# A minibinder for a *Bradyrhizobium* regulator of ribonuclease activity B domain

The starting design is a 72-residue minibinder modelled against a *Bradyrhizobium* protein containing this domain.

Starting sequence: MIYSLEIIESEDGRLALILVFEDEDDKEPVIYSLSSRSAKRILDELKQKSPPLYEFLKENGYDIEIEIEELE

Target sequence: MCEKRHRSPSSDWPRNSDGDVLRSMAKRGFDFSLPHEIDFNIDFQAWPPPAEAIQLLRSKCQDVKIYDEGQYVQLRINAHVTYEFVIRTQADFSEQMKAFGGVCESWGVFYMPFKPEA

Here is the predicted structure of the unmutated complex.
Amino acid sequence: MCEKRHRSPSSDWPRNSDGDVLRSMAKRGFDFSLPHEIDFNIDFQAWPPPAEAIQLLRSKCQDVKIYDEGQYVQLRINAHVTYEFVIRTQADFSEQMKAFGGVCESWGVFYMPFKPEA
Amino acid sequence: MIYSLEIIESEDGRLALILVFEDEDDKEPVIYSLSSRSAKRILDELKQKSPPLYEFLKENGYDIEIEIEELE
Repeated sequence: MCEKRHRSPSSDWPRNSDGDVLRSMAKRGFDFSLPHEIDFNIDFQAWPPPAEAIQLLRSKCQDVKIYDEGQYVQLRINAHVTYEFVIRTQADFSEQMKAFGGVCESWGVFYMPFKPEA
Repeated sequence: MIYSLEIIESEDGRLALILVFEDEDDKEPVIYSLSSRSAKRILDELKQKSPPLYEFLKENGYDIEIEIEELE
């Protein structure tokens, strides 16, 4: 038994929010062959998160930022942008943060091929 | 100077945000891309990364395909 469109890794991403973002990036010429800075955001049920949660995150990621105003923690990871990577990474950090009331349900790429020069 | 913001509610109930700068008659757009289950998170990220753009887009909702009512 063969799955059809959902099995293509790059041109047939699922029709969910992650796939829609990736599809739009592809249409606009995003270069998937290069690594990029990918932000993963973790929300917590209670603020601030426990120190143990932050220590665990910093053992896994060198770039961990705490945004008090927005009440979230952001992990910045340099990697190739793929559907499998963003899905797995969100799931992995959600599982790791579960005991601390944390969940990773947001990611983004801020691609700046040049700075605006008005 | 014109910014383009596209927010799509996907089949999984999450929001897909694509932010593209097409200003300055420039052929190379700047792309900001987010995916989130939380409309508040998407809005916070936009506000955090580019406060002037966030305010501009709110004031010019007509020029933007945004479903703001789904964002907190």

The binder's third strand pairs with the target's edge strand, with backbone hydrogen bonds at target W107, V109 and Y111. Its first two strands and their connecting loop meet target R15 to R28, while its first helix lies near target N41, D43 and Y72.

All structures and outcomes here are model predictions, untested by experiment. Each step replaces residues in the current lead, the best binder so far, and is compared with it.

## The first loop and nearby strands

What do E to H at position 11, I to K at 31 and R to I at 41 do to the complex? They are predicted to weaken it. E11 and R41 form salt bridges with target R15 and D43, and I31 rests against target Y111. The replacements remove both charge partners and put a charge at a hydrophobic contact. No reliable pose emerges, and their effects cannot be separated.

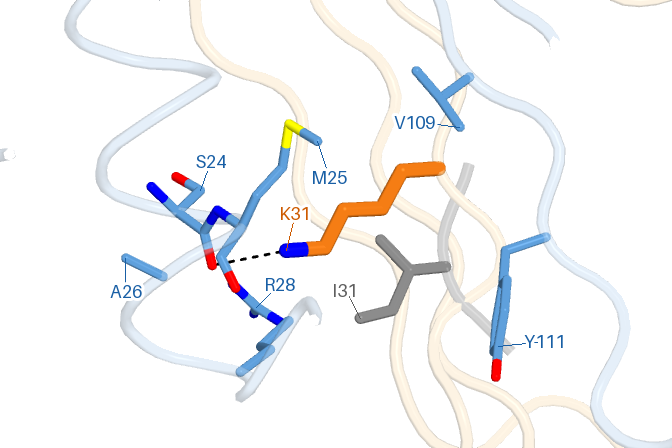
I to K at position 31 near target M25, R28 and Y111, with the old side chain gray, the new one orange and target residues blue. In every panel, a dashed line is a polar contact in that particular model; a bond that most other predictions lack is treated as absent in the text.

Should I expect S to R at position 10 to change binding? Yes, for the worse, in the model. S10 hydrogen-bonds to target D20 and the backbone of target S17. Arginine might seem suited to D20, but the model cannot place this variant confidently, suggesting too little room.

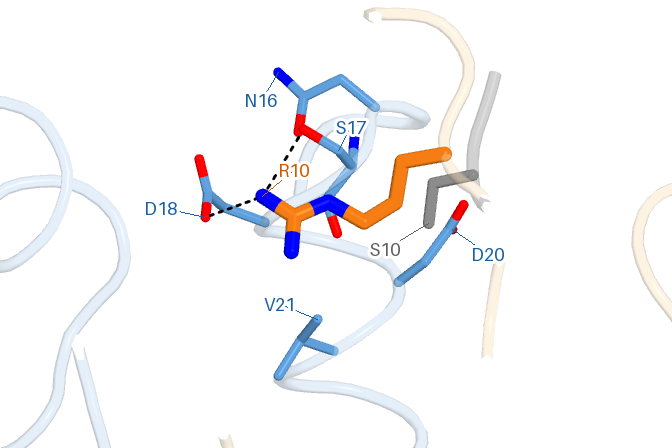
S to R at position 10 near target N16, S17 and D20.

Would I to V at position 8 with E to V at 11 make binding worse or better? Worse, by prediction, with an uncertain pose. I8 only grazes target D20, whereas valine at 11 cannot keep the salt bridge to target R15, a plausible but unisolated cost.

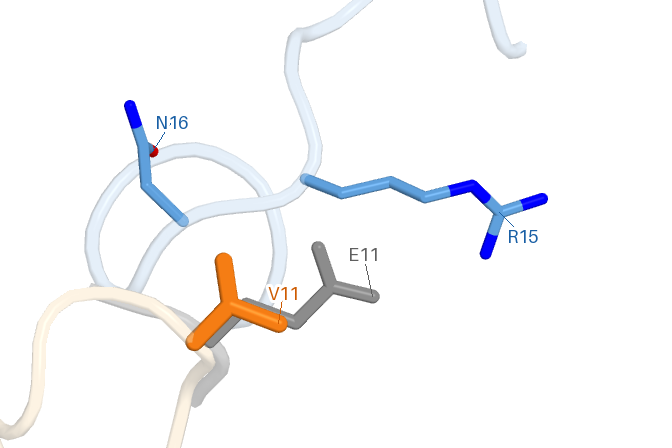
E to V at position 11 beside target R15 and N16.

## The pairing strand and first helix

With E to D at position 24, I to V at 31 and S to R at 33, is the binder stronger or weaker? It is computed to be weaker, without a dependable pose. E24 has no lasting target contact. Valine offers target Y111 less surface, and arginine brings a charge toward nonpolar target M25; either could hurt.

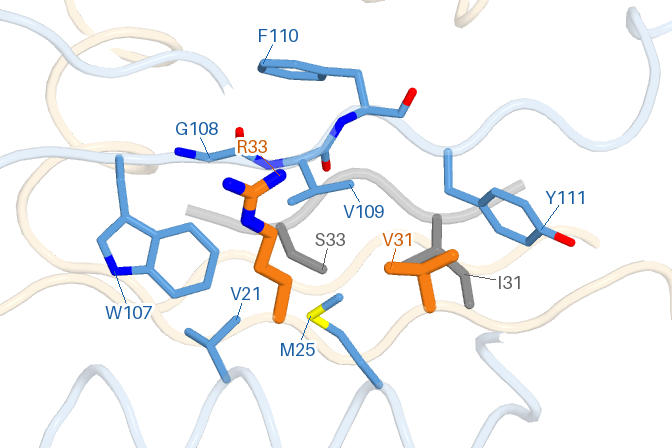
S to R at position 33 and I to V at 31, overlaid on the earlier pose near target M25 and Y111.

After S to Q at position 36, does binding go down? Yes, predicted binding falls. S36 only brushes target E105 and S106, yet the variant has no settled placement. Crowding is possible, but the contacts do not explain the loss.

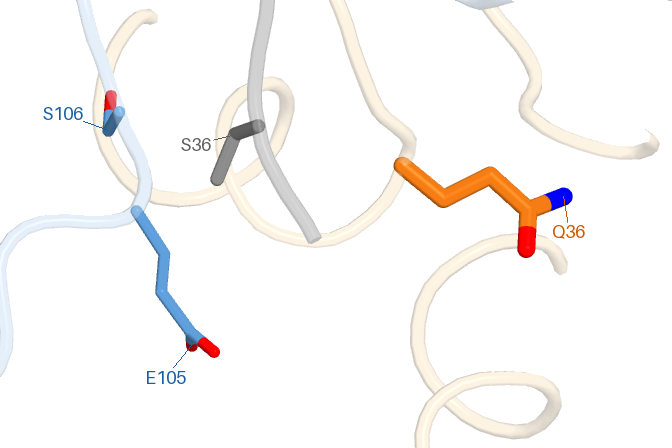
S to Q at position 36, overlaid on the earlier pose beside target E105 and S106.

Could Q to E at position 48 boost affinity? No, predicted affinity drops, and the pose becomes uncertain. Q48 lies against target Y67. Glutamate has nearly the same shape, so its negative charge is the likely difficulty.

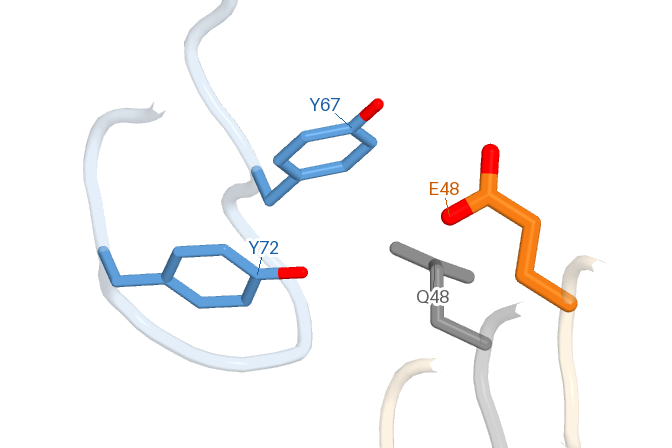
Q to E at position 48, overlaid on the earlier pose near target Y67 and Y72.

What do I to L at position 31, Y to F at 32 and S to D at 35 do to the complex? They weaken it in the model, which finds no convincing pose. The first two are conservative changes at contacts with target Y111 and F110. S35 hydrogen-bonds to target S17 and D18, so aspartate there may be repelled by D18.

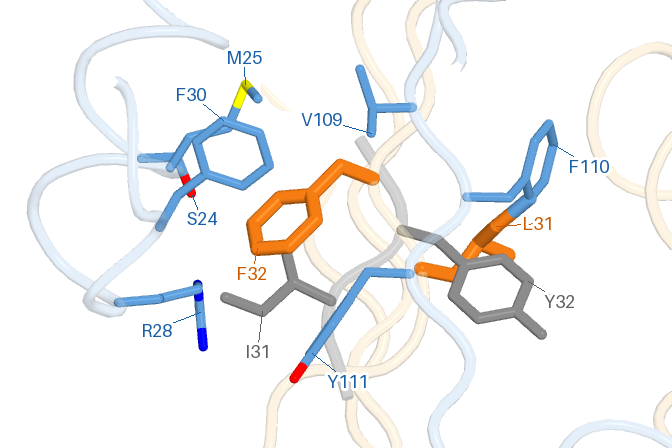
Y to F at position 32 and I to L at 31 near target F110 and Y111.

## The second strand and flanking loops

Should I expect R to T at position 14 with D to T at 26 to change binding? Yes, the prediction is far better, and this becomes the current lead. R14 reaches target S17, D18, Q90 and E105. T14 gives up the salt bridge with D18 and hydrogen-bonds to both the side chain and backbone of S17. Binder S10 gains a hydrogen bond to target N16's backbone, and binder D12 no longer crowds the like charge of target D18.

A shorter side chain may let this region seat better. Position 26 has no steady contact either way, though its contribution cannot be excluded.

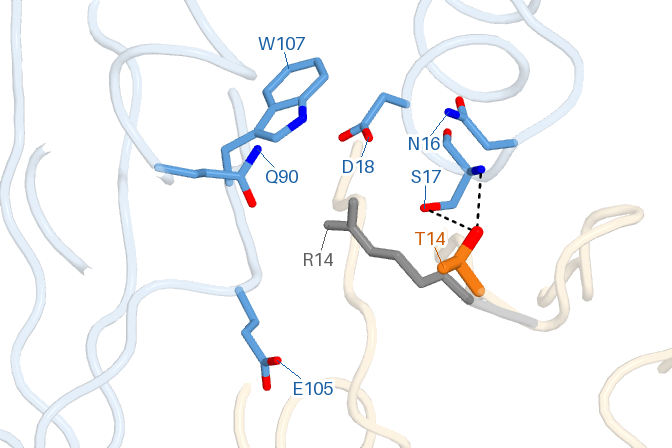
R to T at position 14 near target S17, D18, Q90 and E105.

## Around target W107

Would E to R at position 11, L to F at 34 and E to R at 45 make binding worse or better? Far worse, by prediction. R11 puts a positive charge beside target R15, and F34 trades contact with target W107 for S106. R45 gains salt bridges to target D43 and E105 but loses hydrogen bonds to target N41, Y72 and Q74. The new bridges do not rescue the combination.

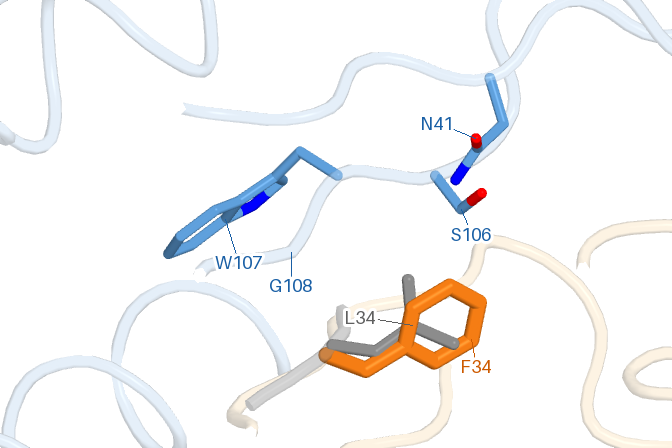
L to F at position 34 near target S106 and W107.

With L to W at position 34, is the binder stronger or weaker? Weaker, the model predicts. L34 rests on target W107; tryptophan also reaches target N41, S106 and G108 and hydrogen-bonds to W107's backbone. However, binder Y32 loses touch with target G108 and V109, so the bulky ring may disturb the neighboring fit.

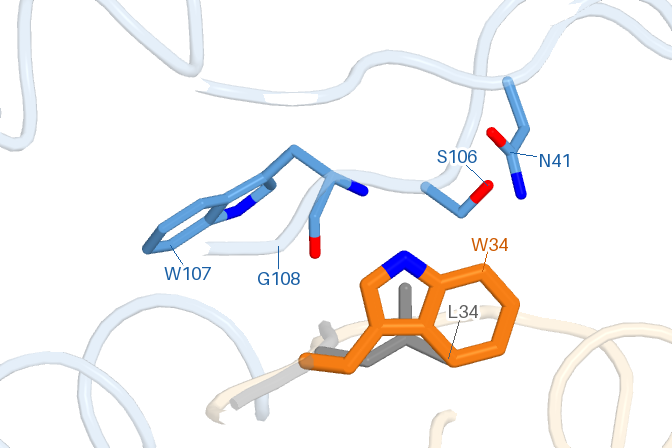
L to W at position 34 among target N41, S106, W107 and G108.

After S to K at position 36, R to H at 37 and R to K at 41, does binding go down? Yes, modelled binding declines. K36 gains a salt bridge with target D18, but H37 loses the backbone hydrogen bond to target E105. K41 keeps none of arginine's contacts with target N41, D43 and Y72. These losses probably outweigh the gain.

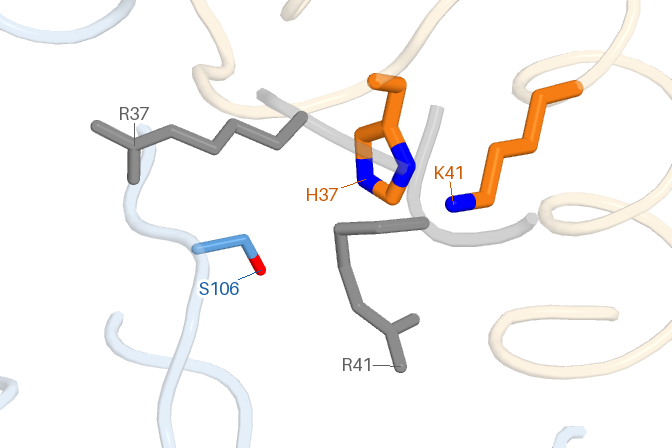
R to K at position 41 and R to H at 37 with target S106, the old binder overlaid on the new pose.

Could D to T at position 12, S to Q at 35 and S to K at 36 boost affinity? No, computed affinity falls sharply, with no trustworthy pose. D12 touches target N16, while S35 nestles among target S17, D18, V21 and W107. Longer side chains at 35 and 36 may overfill this space.

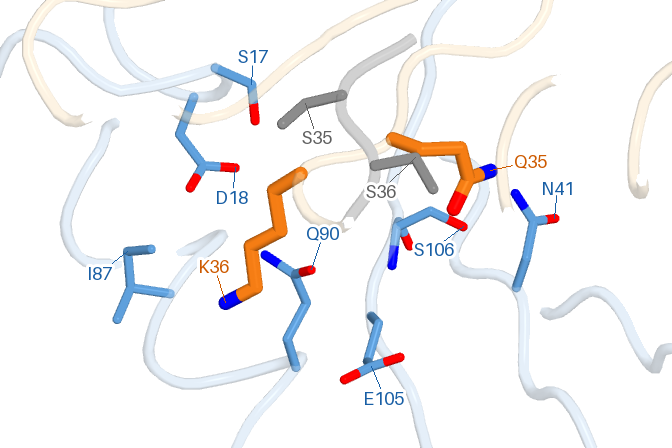
S to Q at position 35 and S to K at 36, overlaid on the earlier pose near target S17, D18 and E105.

## Along the paired strands

What do P to Y at position 29, Y to M at 32 and S to I at 33 do to the complex? Nothing notable is predicted, and the current lead stays. Y29 moves from target P113 to F114 and P116. M32 keeps target F110 but loses G108 and V109. I33 retains contact with target M25 and strand pairing but drops a hydrogen bond to target Y111. Gains and losses may cancel.

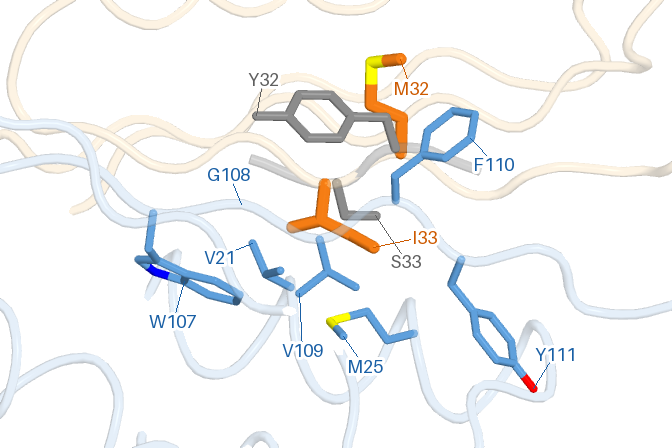
S to I at position 33 and Y to M at 32 near target M25, F110 and Y111.

Should I expect Y to Q at position 32 to change binding? Yes, predicted binding improves, making this the current lead. Glutamine keeps contact with target F110 while releasing G108 and V109. Binder R41 gains a hydrogen bond to target G70's backbone, and binder S33 loses its bond to target Y111. The ring appears dispensable, though the contacts do not clearly explain the improvement.

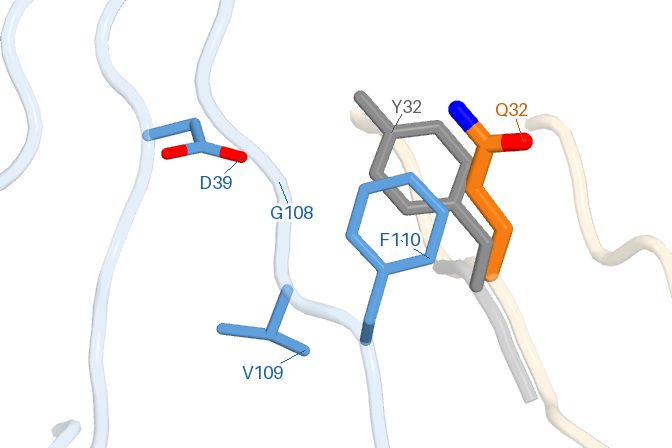
Y to Q at position 32 near target G108, V109 and F110.

Would S to K at position 35 make binding worse or better? Worse, in the model. Lysine forms a salt bridge with target D18 and reaches target Q90, but loses serine's hydrogen bond to target S17. The pose shifts, and binder S10 and T14 lose their bonds to S17's backbone. Together with the aspartate and glutamine variants, this suggests a site sized for serine.

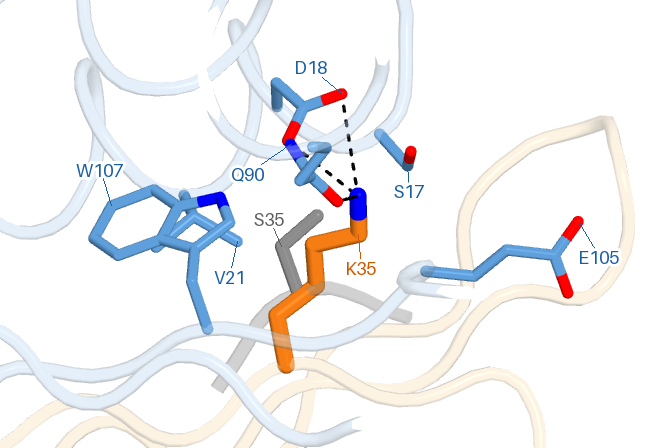
S to K at position 35 near target S17, D18, Q90 and W107.

With P to E at position 29, S to F at 33 and L to V at 57, is the binder stronger or weaker? Stronger, by prediction, and all three are carried forward. S33 touches target M25; F33 spreads across target V21, S24, M25, R28 and Y111 while preserving strand pairing. E29 only skims the target, V57 makes no steady contact, and binder I31 loses its packing against target Y111. Filling a largely nonpolar pocket is the likeliest benefit, although phenylalanine is never tried alone.

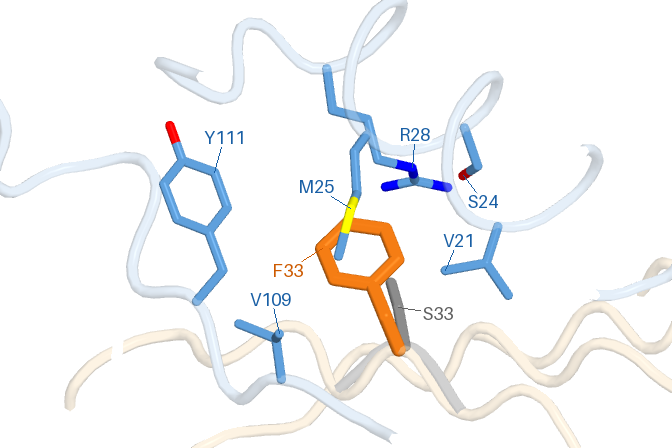
S to F at position 33 among target V21, S24, M25, R28 and Y111.

## What this target wants

This last design is the best overall, with a confidently modelled interface and far better predicted binding than the start. It carries T14, T26, E29, Q32, F33 and V57.

Final sequence: MIYSLEIIESEDGTLALILVFEDEDTKEEVIQFLSSRSAKRILDELKQKSPPLYEFVKENGYDIEIEIEELE

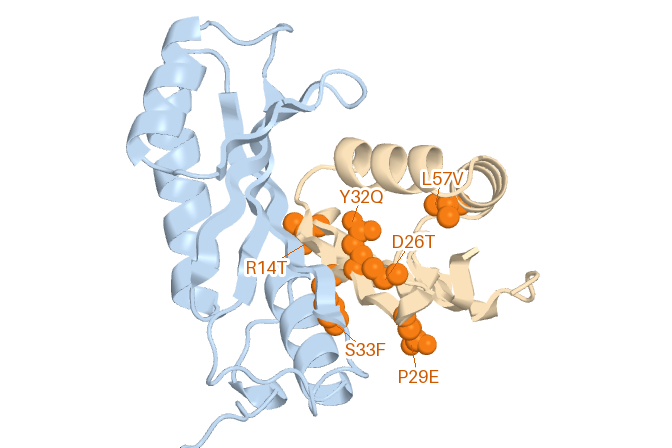
The final complex, target pale blue and binder pale orange, with side chains that differ from the start as orange spheres.

The predictions favor intact backbone pairing from binder positions 31, 33, 35 and 37 to target Y111, V109, W107 and E105. Around target S17, they favor small hydroxyl side chains: binder S10, T14 and S35. They also favor binder F33 in the pocket by target M25, Q32 over tyrosine beside target F110, and R41 reaching target D43, G70 and Y72. Support for T14, F33 and R41 comes only from combined replacements.

They disfavor longer side chains at binder positions 10, 35 and 36, tryptophan at 34 and glutamate at 48. An added salt bridge or extra contact appears to be a poor trade when it disturbs the close fit around target S17 or the paired strands.